Researcher: A phenylalanine on a helix of the target, a Bacteroides acyltransferase, stands out among the smaller side chains around it. The binder is a 91-residue minibinder.

Target: MFHYQSKMEHILTNTLASFVQKKITIGREVAISWYVNIMDTDMHQIFDNDKQINCDQEIHIGNHVWIGANSFIGKNANISDNIIIGSSSFVKGTIKRSGYIYAGFPISPIKQFTKWL

Starting design: SVMSVLFPNDDGSNQAQINRNVIRFLPLLLKEVRKLLAQSDSREAARQFRPFLRASREARRLARNGGSTHQQVKRQFERVLQALERFADAA

A model of the two together, with the target as the first chain:
């Protein structure tokens, strides 16, 4: 009884340690311009009553992505392949329409492109 | 706790995050389970690995399918933990 609880607890503890490690993944052929900030944390805790409502979250940037200067890539950003993020953009959440330039506040697809080199 | 980390805001308001959490967590869990299995000479642990693997695959399938509800994914993950307990007991 006592011994087998230790094994399950050990498995879950090790798995949680690996899982809560902050993770930023960046694909191949990604061009990141000057003064881009990529942050998977708000750096502070925020509560609604006694419930924390913000946590660190992973960031994923796909392949063949060009991120314009002075952009902020925040937690839970998920940028699909073959996307351009215009300068001075704020990205949180999913950017999924490949072949588009995204810009603006709030960010949105603004123009289609065929390729960038 | 594992449940509070993977299923924040248990009202379903973060479905995409919950799906992502489950998809990310299960391969890491499987890696730890395989380590213990490789160290164990228990035939019962080897037999209990299969239902754990089936439950884990189903949880990932539900989390990948856009039609699954928060509760369906959460319930299946609870089944993964139940199968994990049986495996750990046998190892």
């Amino acid at each position: 009884m006592f011994h087998y609880q230790s094994k399950m607890e050990h498995i879950l503890t090790n798995t949680l340690a690996s899982f809560v490690q902050k993770k930023i993944t960046i694909g191949r052929e990604v061009a990141i311009s000057w003064y881009v900030n990529i942050m998977d944390t708000d750096m502070h805790q925020i509560f609604d009553n006694d419930k924390q409502i913000n946590c660190d979250q992973e960031i994923h940037i796909g392949n063949h992505v060009w991120i314009g200067a002075n952009s902020f890539i925040g937690k839970n950003a998920n940028i699909s392949d073959n996307i351009i993020i215009g300068s001075s953009s704020f990205v949180k959440g999913t950017i999924k329409r490949s072949g588009y330039i995204y810009a603006g506040f709030p960010i949105s697809p603004i123009k289609q492109f065929t390729k960038w080199l | 706790s594992v449940m509070s980390v993977l299923f924040p805001n248990d009202d379903g308001s973060n479905q995409a995050q919950i799906n992502r959490n489950v998809i990310r967590f299960l391969p890491l869990l499987l890696k730890e389970v395989r380590k213990l299995l490789a160290q164990s000479d228990s035939r019962e642990a080897a037999r209990q690995f299969r239902p754990f693997l089936r439950a884990s695959r189903e949880a990932r399938r539900l989390a990948r399918n856009g039609g699954s509800t928060h509760q369906q994914v959460k319930r299946q993950f609870e089944r993964v933990l139940q199968a994990l307990e049986r495996f750990a007991d046998a190892a």

Modeller: That is the target's F19, and the binder's first two helices gather around it. All structures and binding outcomes here are computed, not measured.

Researcher: What does R20W do in the binder's second helix?

Modeller: Predicted binding is greatly improved, and this becomes the working design. The arginine pairs with target E58, whereas tryptophan lies against target I26, N37 and I38, a largely hydrophobic patch that plausibly suits its ring. The pose shifts: binder R24 also loses its salt bridge to E58, while binder D11 and S13 reach target R28.

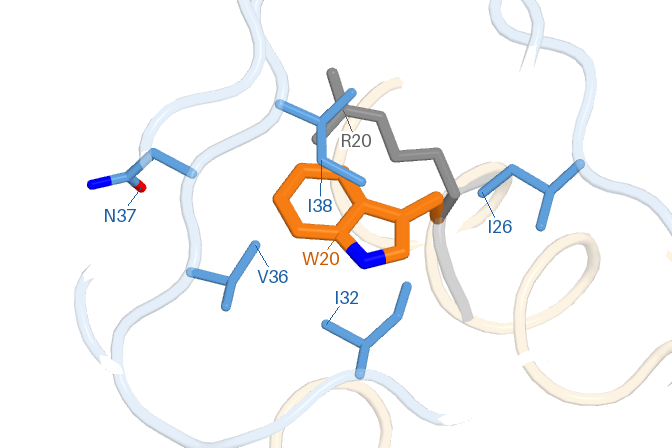
R20W (old side chain gray, new orange) is shown with target I26, I32, V36, N37 and I38 (blue), the old binder overlaid on the new pose. Each close-up shows one of several predicted models, with close polar atoms joined by dashes; the text follows the consensus of the predictions, so the two can differ.

Researcher: And W20R+R64K?

Modeller: It is predicted to bind far more weakly. Position 20 leaves its patch, and the third-helix lysine lacks R64's hydrogen bond to the target V36 backbone. The pose shifts, restoring binder R24's salt bridge to target E58 but losing the links to target R28.

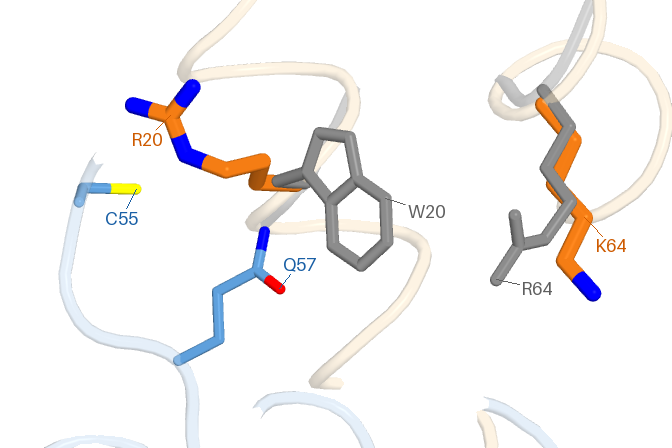
W20R+R64K is shown with target C55 and Q57, the old binder overlaid on the new pose.

Researcher: What about F25W in the second helix?

Modeller: That is expected to hurt. Phenylalanine rests on target T15, L16 and F19; tryptophan trades L16 for L12, and binder R24 ends up near the like-charged target K22. The larger ring may fit this helical surface less well.

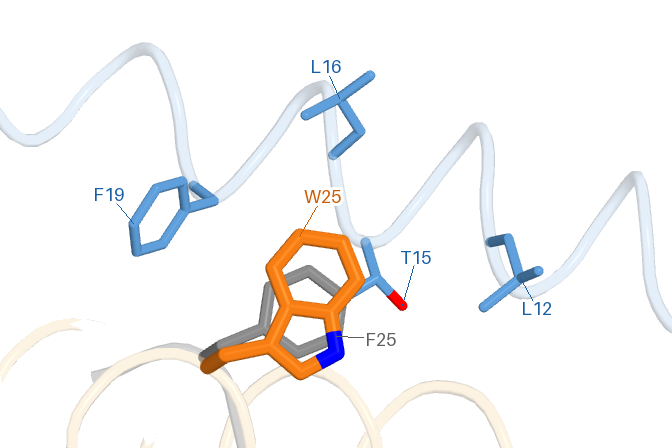
F25W is shown with target L12, T15, L16 and F19.

Researcher: How does L81I+E85Y fare in the fourth helix?

Modeller: Predicted binding is essentially unchanged, so the working design stays. Both original residues lean on target M8. Tyrosine still does, while isoleucine only grazes M8 and L12. Binder D11's salt bridge to target R28 disappears without evident cost.

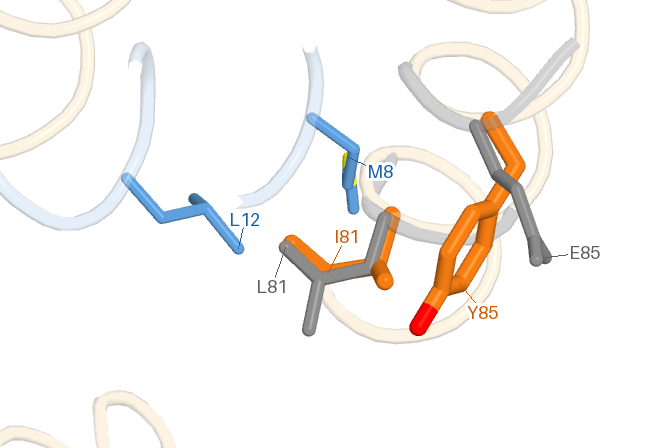
L81I+E85Y is shown with target M8 and L12.

Researcher: What happens with L29R?

Modeller: Predicted binding is sharply reduced. This second-helix leucine sits against target T15, and with arginine the model cannot place the binder reliably. A long, charged side chain may be hard to accommodate there, but there are no dependable new contacts to confirm it.

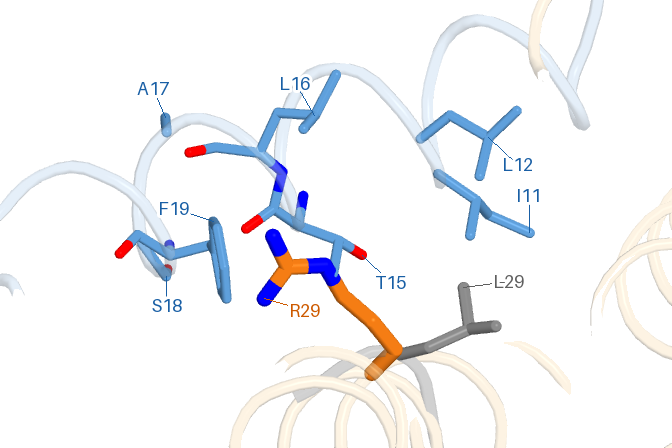
L29R is shown near target L12, T15, L16 and F19, the variant overlaid on the earlier pose.

Researcher: And Q17E+W20R, both in the second helix?

Modeller: The pair is expected to hurt badly. In the working design, Q17 hydrogen-bonds to the backbone of target I24 and I26. In the shifted pose, E17 bonds to target Q57 and R20 to target N76, leaving the hydrophobic patch behind. The glutamate's own effect cannot be separated out.

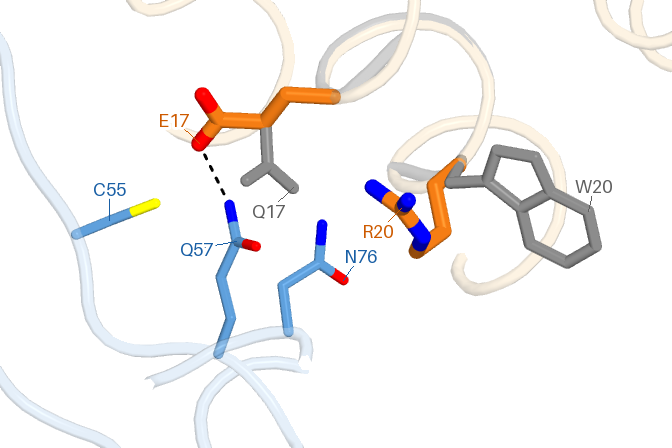
Q17E+W20R is shown with target C55, Q57 and N76, the old binder overlaid on the new pose.

Researcher: What about Q17W alone?

Modeller: This variant is predicted to bind much more weakly. Tryptophan touches target I26 but makes neither of glutamine's backbone hydrogen bonds, and binder D11 and S13 lose their polar links to target R28. Its bulk may disturb the fit along this strand.

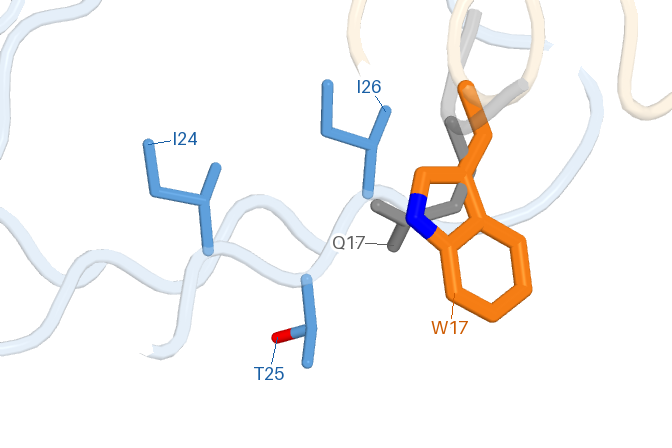
Q17W is shown with target I24, T25 and I26.

Researcher: How does A16V+R64V do?

Modeller: Predicted binding is reduced. Valine 16, in the second helix, adds target I26 to alanine's contacts with V30 and I32. Valine 64 cannot replace arginine's hydrogen bond to target V36, and the binder loop loses contacts with target R28 and E29. Either replacement could be responsible.

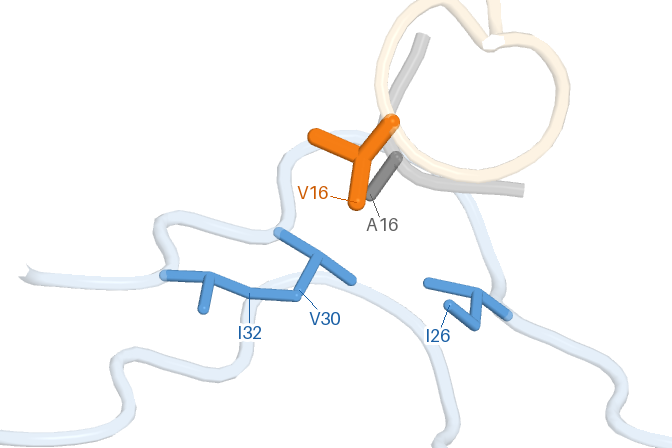
A16V is shown with target I26, V30 and I32.

Researcher: And W20R+K31R?

Modeller: It is expected to hurt severely. Position 31, in the second helix, has no lasting target contact as lysine or arginine. Position 20 again leaves its patch, and the pose shifts. Losing the tryptophan is the likely cause, consistent with the comparison against the starting design.

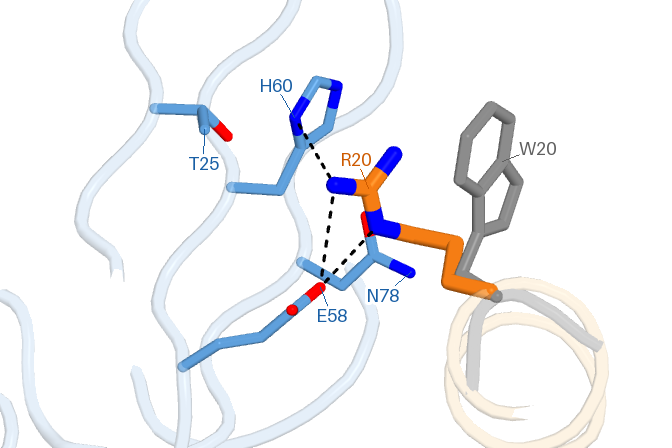
W20R is shown with target T25, E58, H60 and N78, the old binder overlaid on the new pose.

Researcher: What does L28I do in the second helix?

Modeller: It leaves predicted binding about the same and is not kept. Isoleucine preserves leucine's contacts with target S18 and F19 and adds T15, which binder E32 stops touching. The two similarly sized hydrophobic side chains seem interchangeable here.

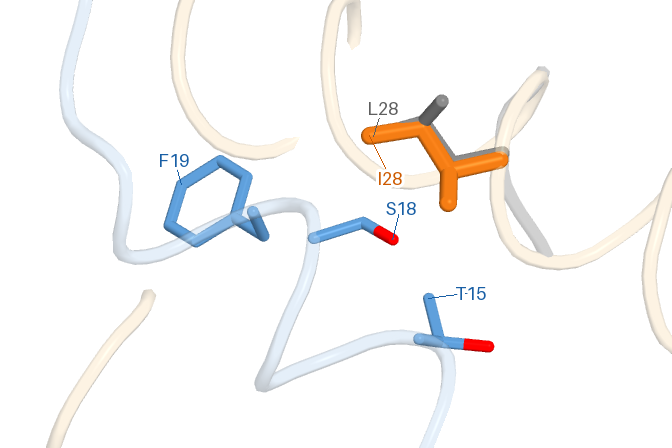
L28I is shown with target T15, S18 and F19.

Researcher: What about F25E?

Modeller: The variant is predicted to bind more weakly. Glutamate hydrogen-bonds to target T15 but gives up the ring's packing against T15, L16 and F19. Together with the tryptophan result, this suggests the spot favors a hydrophobic group of phenylalanine's size.

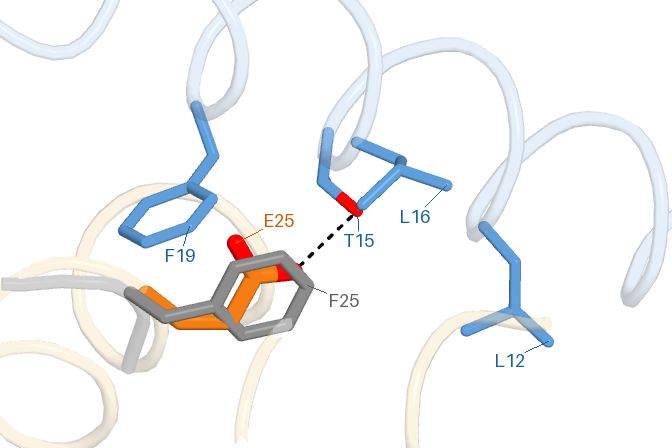
F25E is shown with target L12, T15, L16 and F19.

Researcher: How does Q17E+G66P fare?

Modeller: Predicted binding is greatly improved, making this the working design. Glutamate loses glutamine's backbone hydrogen bonds and only brushes target I26. In the loop after the third helix, where glycine has no steady partner, proline settles against target S33 and W34. Binder W20 also gains target I32 and V36. Proline may stiffen the loop while meeting the aromatic ring, but neither replacement appears alone, so the credit belongs to the pair.

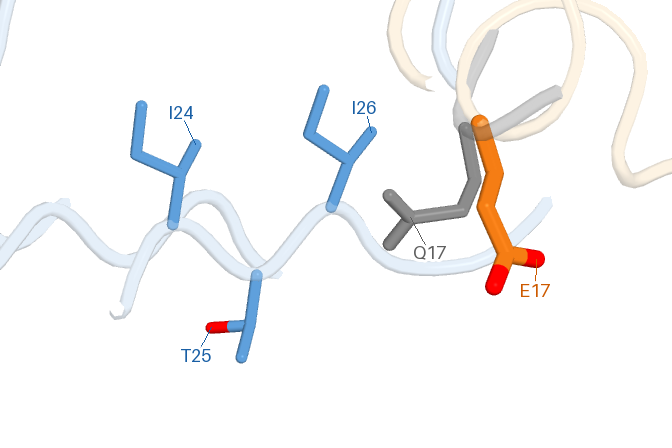
Q17E is shown with target I24, T25 and I26.

Researcher: And L28T?

Modeller: Predicted binding hardly moves, and leucine stays. The smaller, more polar threonine touches target T15 instead of S18 and F19, so those leucine contacts appear dispensable.

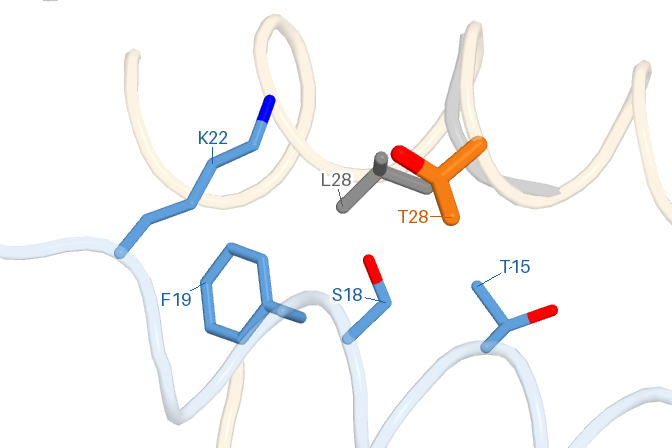
L28T is shown with target T15, S18, F19 and K22.

Researcher: What happens with L81Q?

Modeller: It is expected neither to help nor to hurt, and is not carried forward. Leucine contacts target M8 and L12; glutamine keeps M8, while binder V2 picks up L12. Binder E32's hydrogen bond to target N14 also goes. Position 81 seems to tolerate a polar side chain.

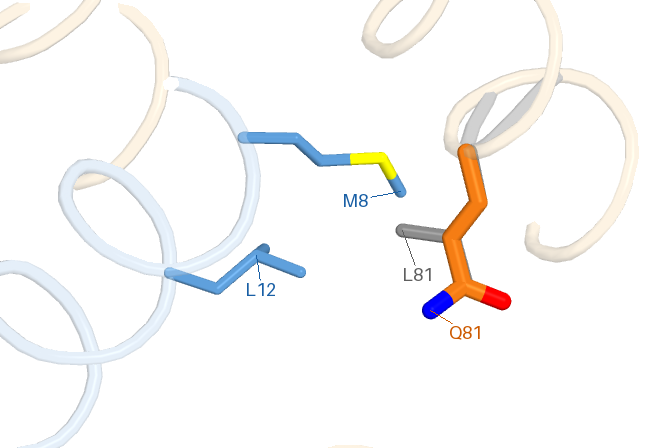
L81Q is shown with target M8 and L12.

Researcher: What about L28Y+L84H?

Modeller: Predicted binding is strongly reduced. Tyrosine keeps target S18 and F19 and adds K22, while histidine, in the fourth helix, meets the same target M8, I11 and L12 as leucine. Binder E32 loses its hydrogen bond to target N14, but that also happens with L81Q, so the contacts explain little. A polar histidine on a hydrophobic surface could be at fault, as could tyrosine's bulk.

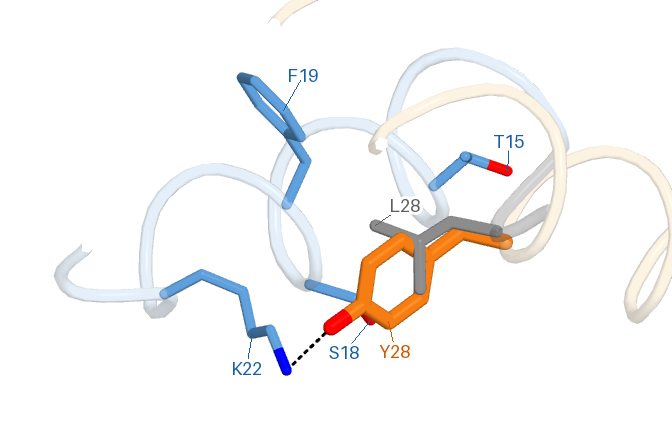
L28Y is shown with target T15, S18, F19 and K22.

Researcher: And N21W in the second helix?

Modeller: That is expected to hurt greatly. Asparagine sits against target F19, and with tryptophan no trustworthy binding pose emerges. There may be too little room for the ring, though that is only an inference.

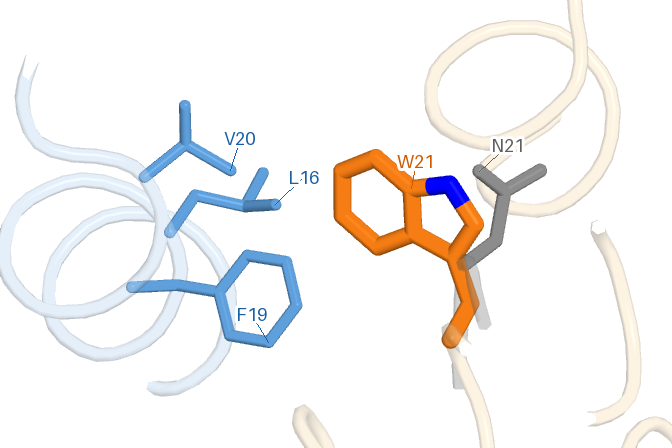
N21W is shown with target L16, F19 and V20.

Researcher: How does N65T do?

Modeller: Predicted binding is effectively unchanged, so asparagine stays. Both small polar residues touch target W34 from the binder loop, apparently to similar effect.

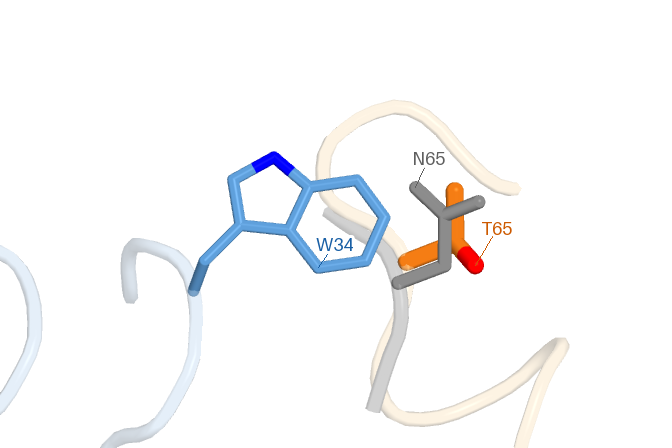
N65T is shown with target W34.

Researcher: Which design comes out best overall?

Modeller: The one carrying Q17E+R20W+G66P. It is predicted to bind far more tightly than the starting design, with a confidently modelled interface.

Final design: SVMSVLFPNDDGSNQAEINWNVIRFLPLLLKEVRKLLAQSDSREAARQFRPFLRASREARRLARNPGSTHQQVKRQFERVLQALERFADAA

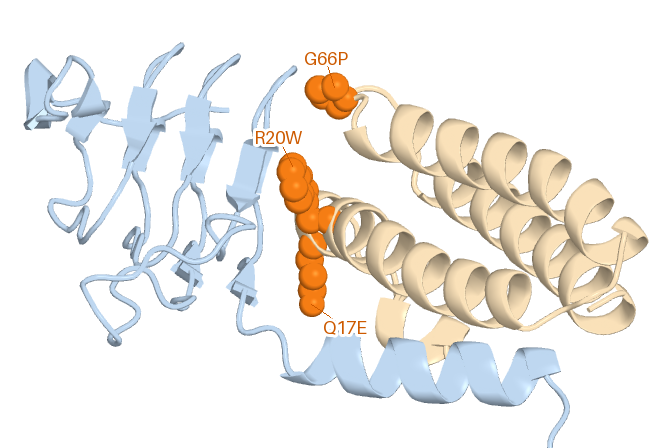
The final complex is shown with the target pale blue, the binder pale orange and the side chains that differ from the start as orange spheres.

Researcher: What does this target want from a binder?

Modeller: The predictions favor covering two largely hydrophobic surfaces. On the target's strands and loops, they favor tryptophan at binder position 20, against I26, I32, V36, N37 and I38, over an arginine paired with E58. Binder P66, against target S33 and W34, is favored in combination with E17. Binder R64 hydrogen-bonds to target V36 and N37, though its separate contribution is unknown.

On the target's helical surface, they favor phenylalanine at binder position 25 against T15, L16 and F19, with asparagine at 21 and leucine at 29. Leucine at 84, against target M8, I11 and L12, is the cautious choice. Binder positions 28, 65 and 81 accept modest replacements without predicted gain.

The predictions argue against tryptophan at binder positions 17, 21 or 25, glutamate at 25, arginine at 20 or 29, and the combinations A16V+R64V and L28Y+L84H.